The target is an anti-sigma factor antagonist from Pseudomonadota.

Target sequence: MSIIATTKNGVFIAMPDGRLDTNTSPEAEQLIMAAIENGENKIVIDFSKTDYISSSGLRVILKTAKVLKPKNGKAALCNTNKQIHEVLEISGFLGVLKSFDSLDEAMTFVNS

Starting minibinder sequence: SDEEEIERLLRLLDFLKDILEDLMDFIKEEFGDDDDELYKWIRKQYKRVVKLRKEIEKKFRRRR

In silico complex, binder last:
Amino acid sequence: MSIIATTKNGVFIAMPDGRLDTNTSPEAEQLIMAAIENGENKIVIDFSKTDYISSSGLRVILKTAKVLKPKNGKAALCNTNKQIHEVLEISGFLGVLKSFDSLDEAMTFVNS
Amino acid sequence: SDEEEIERLLRLLDFLKDILEDLMDFIKEEFGDDDDELYKWIRKQYKRVVKLRKEIEKKFRRRR
């Protein structure tokens, strides 16, 4: 399982493929943190190919939000499936980062 | 059925309770600050999930 990353319109987009869990989260964290260290401050995590998230995956999201705050960066989520969205909603994670139904909406938000 | 959906919701709330505990520990260890706004937010969500789980269990467990 891999994570695909690209930069579009000044936004760093990370797209985990499959599961964001204990086995895959270290790669996702490393990729996102390296991007922030290289000066990216507009981050979107695109869940369009992600079917499961664990506490390890949620830790990556939290760390991203925490690291970006003192840098005045923005992060957003998008394209979550029903199960992942329910986890985010009931856990209160949507108060930490915004989630959008599309990549375009998320990109608009972080560029605003 | 309603009973199946209630059981699913209780399992989900148990899962989220465990996740939120883990996240509170993670924030403290990784960032080391007991006044952290993120820690306080997650702790508030933890309390909300625990309370909701108790209320649902009491209302929908009528098998005495």
């Amino acid at each position: 399982m891999s994570i695909i990353a690209t930069t579009k319109n000044g936004v760093f987009i990370a797209m985990p493929d499959g599961r964001l869990d204990t086995n895959t989260s270290p790669e996702a964290e490393q990729l996102i943190m390296a991007a922030i260290e290289n000066g990216e401050n507009k981050i979107v995590i695109d869940f369009s190919k992600t079917d499961y998230i664990s506490s390890s995956g949620l830790r990556v999201i939290l760390k991203t939000a925490k690291v970006l705050k003192p840098k005045n960066g923005k992060a957003a989520l998008c394209n979550t499936n029903k199960q992942i969205h329910e986890v985010l909603e009931i856990s209160g994670f949507l108060g930490v980062l915004k989630s959008f139904d599309s990549l375009d909406e998320a990109m608009t938000f972080v560029n605003s | 059925s309603d009973e199946e959906e209630i059981e699913r919701l209780l399992r989900l709330l148990d899962f989220l309770k465990d996740i939120l505990e883990d996240l509170m520990d993670f924030i403290k260890e990784e960032f080391g600050d007991d006044d952290d706004e993120l820690y306080k937010w997650i702790r508030k969500q933890y309390k909300r999930v625990v309370k909701l789980r108790k209320e649902i269990e009491k209302k929908f467990r009528r098998r005495r």

All structures here are computer-generated, and their effects on binding are predicted rather than measured.

The first mutant combines D22W, W41F, I42L and R48W. In simulations of the complex, it is predicted to bind far less favorably than the starting design, which remains the template. In that design, the binder's Asp22 hydrogen-bonds to the target's Ser55, while Trp41 and Arg48 hydrogen-bond to the target backbone at Gly92 and Ile90. Ile42 only grazes the target. The replacements alter all these hydrogen-bonding groups, but the mutant yields no reliable model, and their effects cannot be separated.

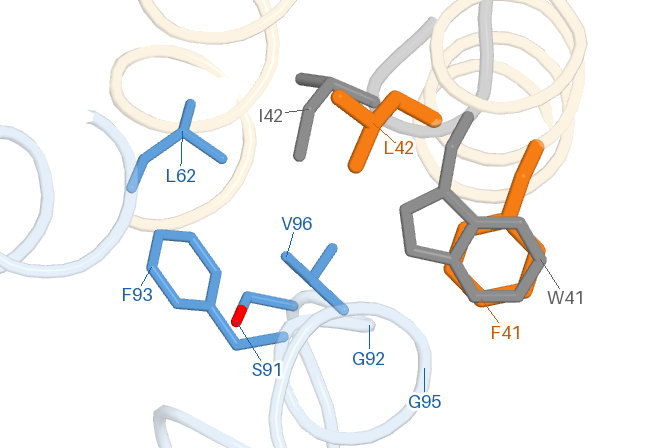
W41F and I42L near the target's Leu62, Gly92 and Phe93, with old side chains gray, new ones orange and target residues blue. Here and below, any dashes link polar atoms that lie close in one sampled model; the text counts only contacts that most of the models share.

The next replacement is L23Y. Predicted affinity is severely compromised, and the template stays. Leu23, on the binder's first helix, nestles among the target's Leu58, Arg59, Leu62 and Phe93. With tyrosine, no trustworthy complex emerges. A rigid ring tipped with a hydroxyl is probably too bulky or too polar for this largely hydrophobic site.

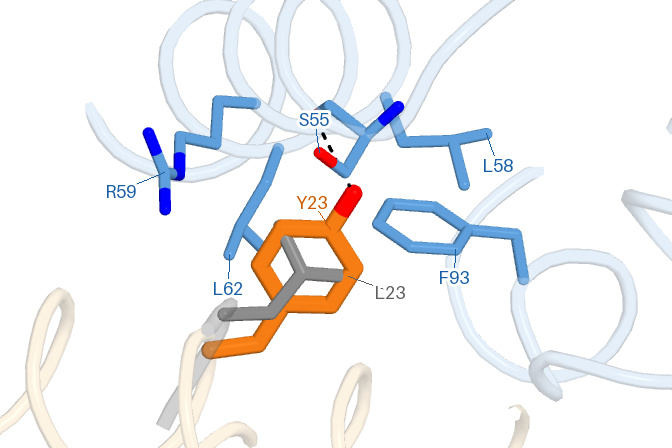
L23Y among the target's Leu58, Arg59, Leu62 and Phe93.

The sequence containing F26M is predicted to bind more tightly, and it becomes the template. The binder's Phe26 rests against the target's Arg59, whereas Met26 also reaches Ser55 and Ser56. A flexible chain may follow this helical surface better than a flat ring does. Nearby, the binder's Ile19 picks up the target's Ser54, although Phe31 and Gln45 each lose some contact.

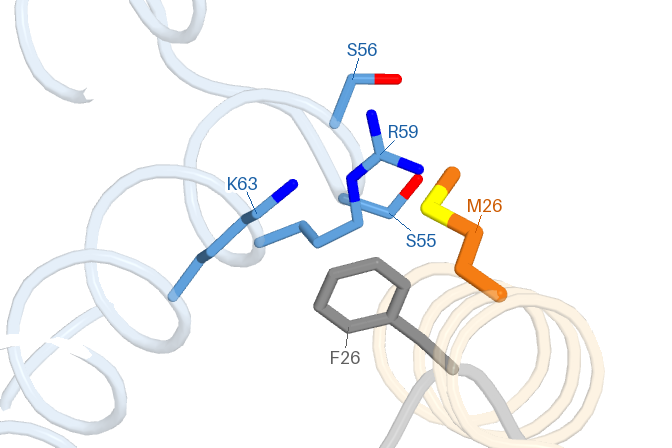
F26M beside the target's Ser55, Ser56 and Arg59.

In simulations, the mutant carrying R8K, L38V, I42L and R48M is predicted to bind much less favorably than the template and is set aside. The binder's Arg8 forms a salt bridge with the target's Glu86, and Leu38 and Ile42, on the second helix, both lean on the target's Leu62. Valine shortens the reach at position 38, and methionine cannot reproduce the hydrogen bond from Arg48. Either could matter, but the mutant's placement is too uncertain to tell.

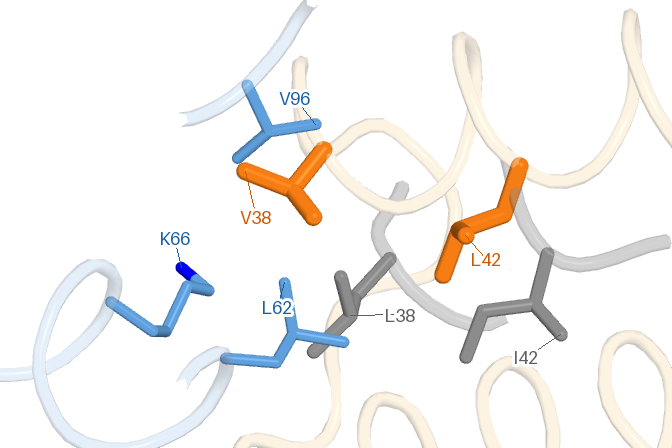
L38V and I42L near the target's Leu62, Lys66 and Val96.

For Q45H, expected affinity falls sharply, so the template is kept. The binder's Gln45 only brushes the target's Ser91 and Gly92, and histidine presses more closely against them. Contacts shift elsewhere too: the binder's Trp41 gains a hydrogen bond to the target's Gly92 backbone but leaves Phe93, and Ile42 leaves Leu62. The ring may nudge the second helix out of position, though the contacts do not clearly explain so large a loss.

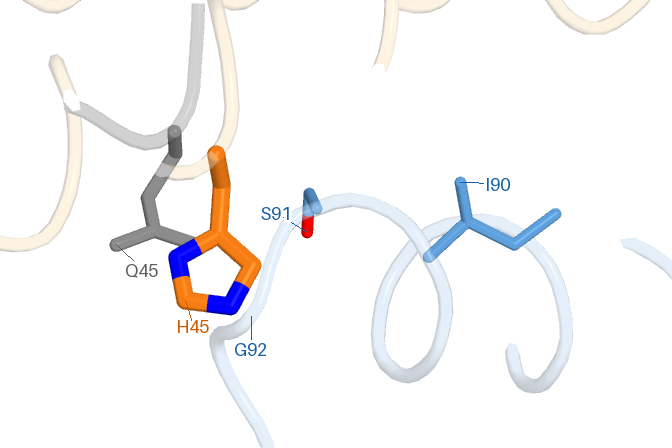
Q45H next to the target's Ile90, Ser91 and Gly92.

The sequence containing I19S, I27D, E30Q and I42R is predicted to bind far more loosely and is dropped. In the template, Ile19 covers the target's Ser54, Ser55 and Leu58, Glu30 pairs with the target's Lys63, and Ile27 sits at the fringe. The mutant neutralizes that acid and makes three hydrophobic positions polar or charged. It has no dependable bound arrangement, and the damage could involve the binder's own fold as well as the interface.

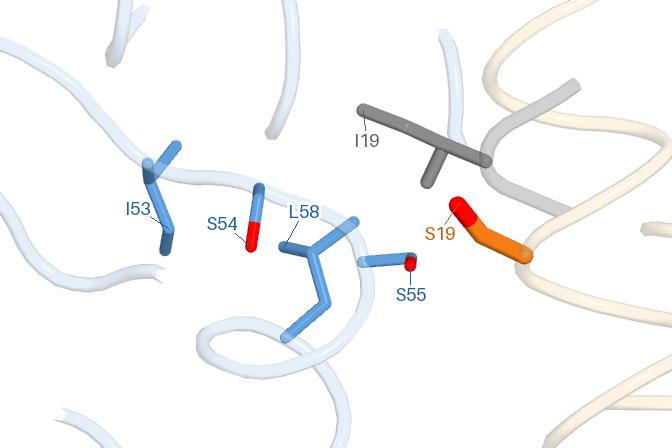
I19S near the target's Ser54, Ser55 and Leu58.

Modelled with the target, the F31Y mutant binds more favorably and takes over as the template. Both rings lie against the target's Lys66 at the end of the binder's first helix, so the contacts do not account for the gain. Tyrosine may suit this charged edge because it keeps an aromatic face for the lysine while adding a water-friendly hydroxyl.

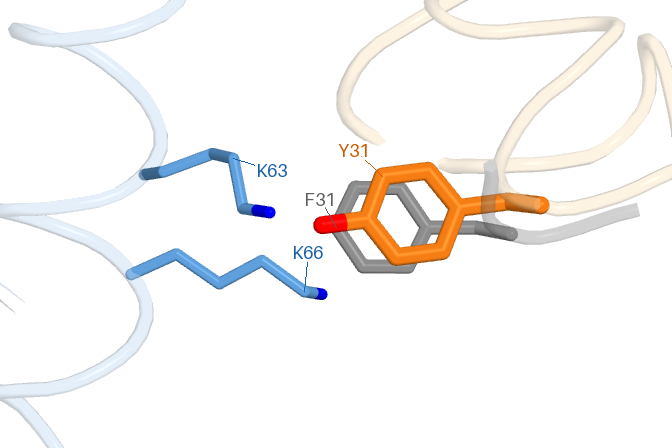
F31Y beside the target's Lys63 and Lys66.

With L23F, E30D, W41D and R48Q together, predicted affinity is heavily compromised, and the template stands. No convincing complex forms. Phenylalanine enlarges binder position 23, while the shorter Asp30 may struggle to reach the target's Arg59 and Lys63, now both partners of Glu30. Asp41 puts a charge where tryptophan covers the target's Gly92, Phe93 and Val96, and Gln48 shortens another hydrogen-bond donor. Any of these could contribute.

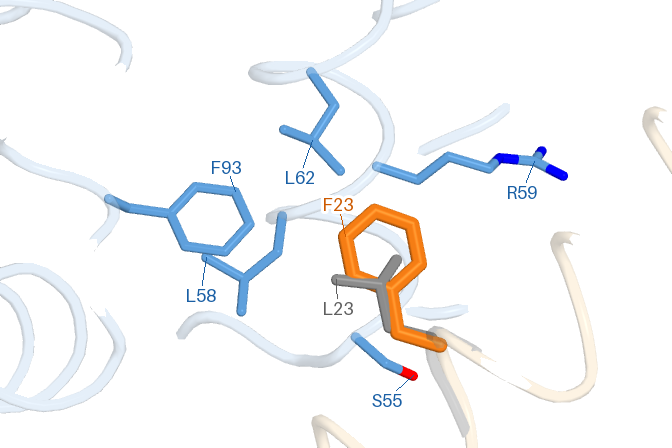
L23F, with the mutant laid onto the earlier design's pose, near the target's Leu58, Arg59, Leu62 and Phe93.

The sequence containing E30L is expected to bind much more loosely and is not kept. The binder's Glu30 forms salt bridges with the target's Arg59 and Lys63, despite lying near the target's negatively charged Glu29. Leucine makes no lasting contact, and the binder's Met26 and Ile42 also lose some packing. This single replacement suggests that attraction to the basic residues outweighs the nearby repulsion.

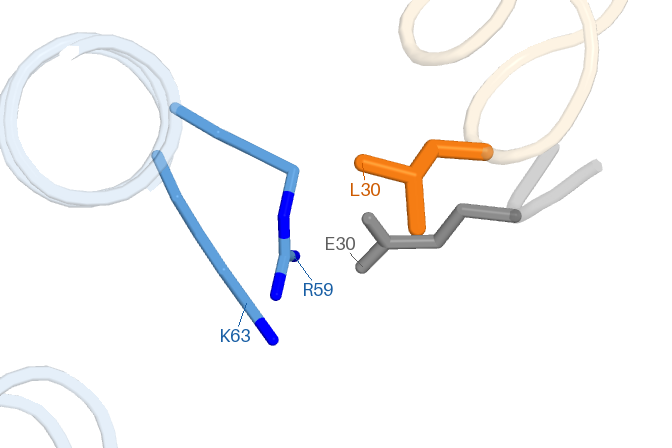
E30L facing the target's Arg59 and Lys63.

In simulations, the mutant with R8S, L16A, I19T and Y31Q is predicted to bind less favorably than the template, which is retained. Ser8 gives up the salt bridge to the target's Glu86, and Gln31 no longer holds Lys66. Ala16 barely reaches the target where leucine lay against Val87 and Ile90, and Thr19 keeps Ser55 and Leu58 but loses Ser54. The binder's Leu12 and Leu13 close in on the target's Ile90, apparently without making up for the smaller side chains.

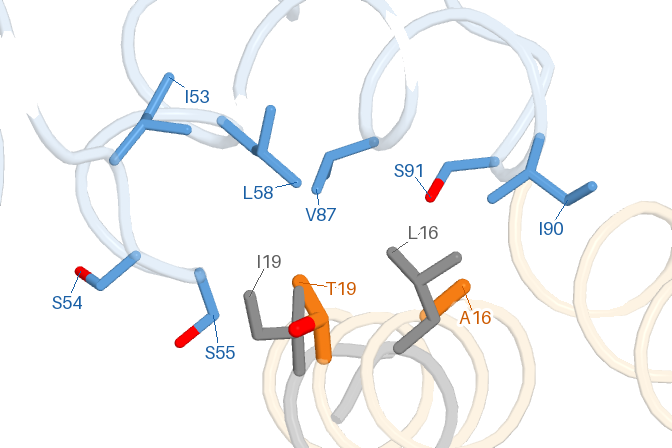
I19T and L16A near the target's Ser55, Leu58, Val87 and Ile90.

Predicted affinity for E30P is reduced, leaving the template unchanged. Like leucine, proline forfeits the salt bridges to the target's Arg59 and Lys63, and the binder's Tyr31 also slips off the target's Lys66. Proline can disturb a helix, yet it costs less than leucine here, a difference the contacts leave unexplained. The missing negative charge is the likely common factor.

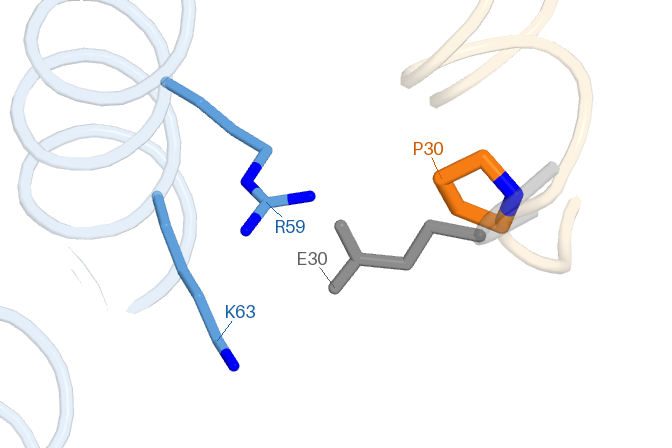
E30P opposite the target's Arg59 and Lys63.

The sequence containing F15R, I19L, D33G and I42V is predicted to bind more tightly and becomes the template. Arg15 gives up phenylalanine's packing against the target's Tyr52 and Val87, and Leu19 keeps Ser54 and Ser55 but loses Leu58. Gly33 lies in the binder's loop, without steady target contact. Val42 draws back from the target's Leu62 as the binder's Trp41 moves onto it. With contacts mostly lost, the source of the gain is unclear, and no one replacement can be credited.

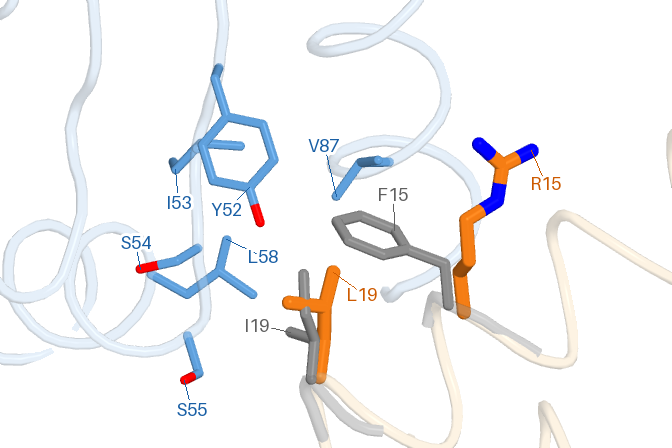
I19L and F15R near the target's Tyr52, Ser54, Ser55 and Val87.

In the modelled complex, the L38Q mutant binds about as favorably as the template and is not adopted. The binder's Leu38 rests on the target's Lys66. Glutamine keeps that contact, touches Leu62 and hydrogen-bonds to its backbone. The new bond may merely repay the cost of pulling an amide out of water.

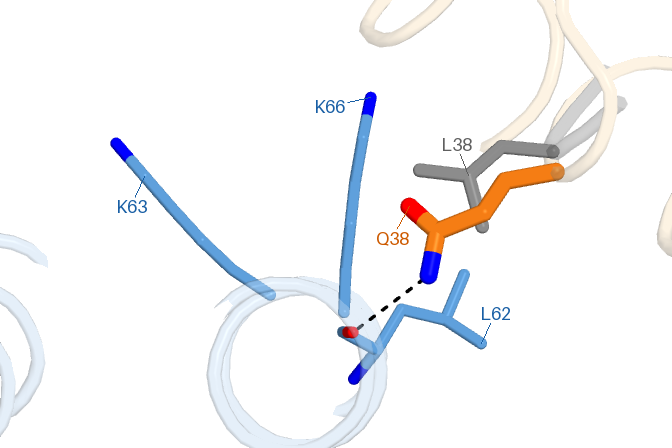
L38Q beside the target's Leu62 and Lys66.

For L16V, I27V, E29V and D35K together, predicted affinity improves, and all four are carried forward. Val16 keeps leucine's contacts with the target's Val87 and Ile90 and adds Ser91. Around it, the binder's Leu13 meets Ile90 and Leu19 meets Leu58 and Val87, though Leu23 loses Leu62. The binder's Val27 only skims the target, while its Val29 and Lys35 make no persistent contact. Closer seating of the first helix could explain the gain, but the altered charge may also contribute.

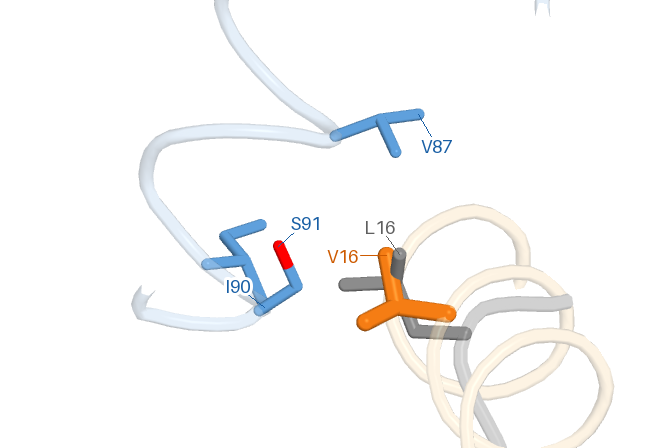
L16V against the target's Val87, Ile90 and Ser91.

The sequence containing K17A is expected to bind with essentially unchanged tightness, so the template keeps its lysine. Neither side chain at binder position 17 engages the target, which fits the neutral result.

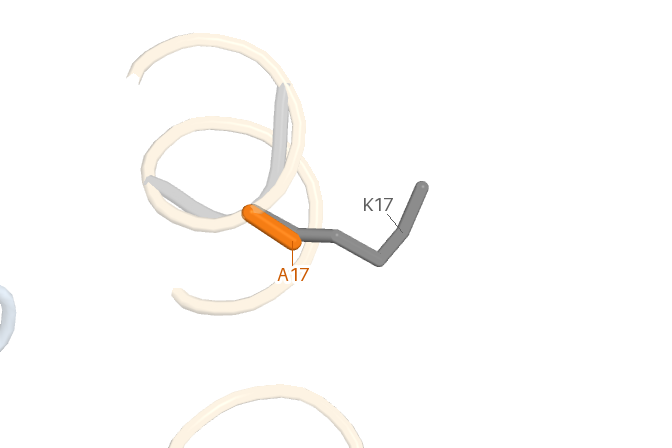
K17A, with no target residue close enough to be drawn.

In simulations, the R15Y mutant is predicted to bind about as well as the template, which stays in place. The binder's Arg15 now hydrogen-bonds to the backbone of the target's Ile53. Tyrosine preserves that bond, adds one to Tyr52 and lies against Val87, but the binder's Leu19 loses its own contact with Val87. The ring may be trading contacts with its neighbor for little net benefit.

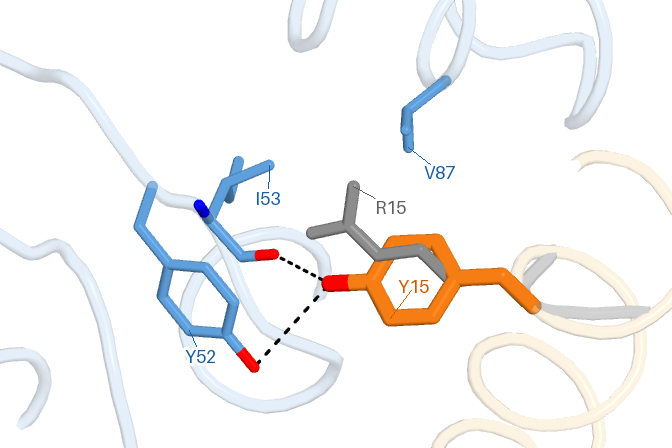
R15Y near the target's Tyr52, Ile53 and Val87.

Computed affinity for L23S is compromised, and leucine is retained. The binder's Leu23 fits against the target's Leu58, Arg59 and Phe93, whereas serine only just reaches Ser55 and Leu58. It probably leaves this hydrophobic site underfilled. Taken with the larger penalty for tyrosine, this points to a preference for a medium-sized, nonpolar side chain.

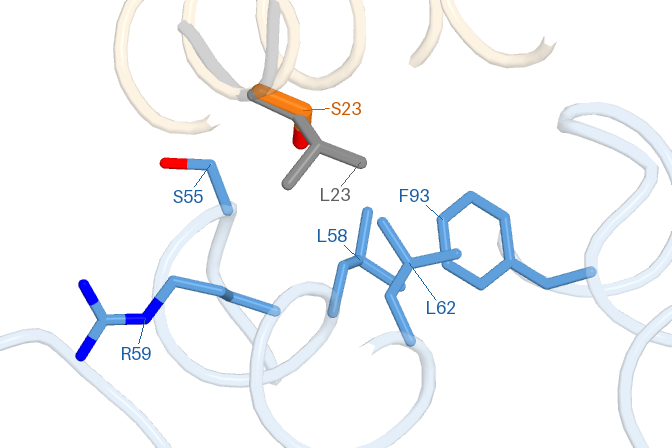
L23S near the target's Ser55, Leu58, Arg59 and Phe93.

The sequence containing V16L, L20F, Y31M and R48K is predicted to bind far more loosely and is discarded. Leu16 loses the target's Ser91, while Phe20 keeps leucine's contact with Ser91 and extends to Phe93. Met31 shifts onto the target's Lys63 and makes a backbone hydrogen bond with Lys66. Lys48 fails to keep arginine's bond to the target's Ile90 backbone. That loss, or crowding from the larger residues at 16 and 20, may outweigh the new contacts.

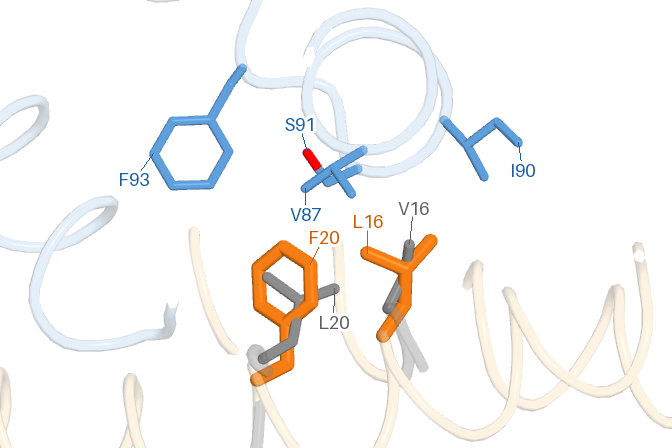
V16L and L20F near the target's Val87, Ile90, Ser91 and Phe93.

The best design overall is the last template, carrying F15R, L16V, I19L, F26M, I27V, E29V, F31Y, D33G, D35K and I42V. Its interface is modelled with confidence, and its predicted binding is far better than that of the starting design.

Final sequence: SDEEEIERLLRLLDRVKDLLEDLMDMVKVEYGGDKDELYKWVRKQYKRVVKLRKEIEKKFRRRR

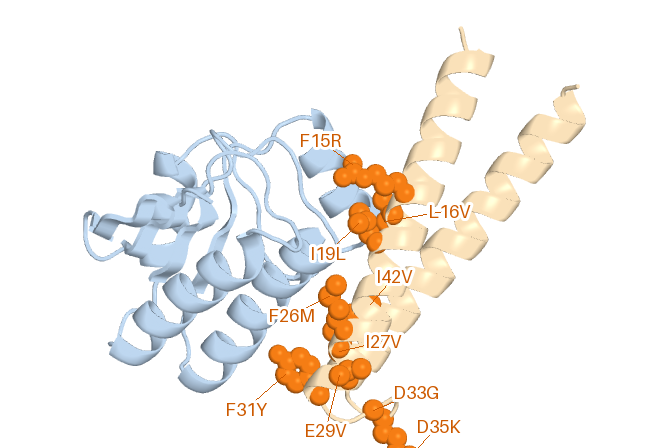
The whole final complex, with the target pale blue, the binder pale orange and side chains that differ from the start as orange spheres.

For this target, the predictions favor an aliphatic stripe along the binder's first helix. Leu12, Leu13, Val16, Leu19 and Leu20 together cover the target's Leu58, Val87, Ile90 and Ser91, and Leu23 fills the site by Leu58, Arg59 and Phe93. Single replacements support leucine at binder position 23, flexible methionine at 26, glutamate at 30 facing the target's Arg59 and Lys63, and tyrosine at 31 against its Lys66.

On the second helix, the models favor keeping Trp41 over the target's Leu62, Gly92, Phe93 and Val96, and Arg48 at its Ile90 backbone, though both were changed only alongside other residues. There is some freedom elsewhere in the binder: position 15 accepts arginine or tyrosine, 17 lysine or alanine, and 38 leucine or glutamine. The predictions argue against a much larger or smaller polar residue at 23, loss of the negative charge at 30, and histidine at 45.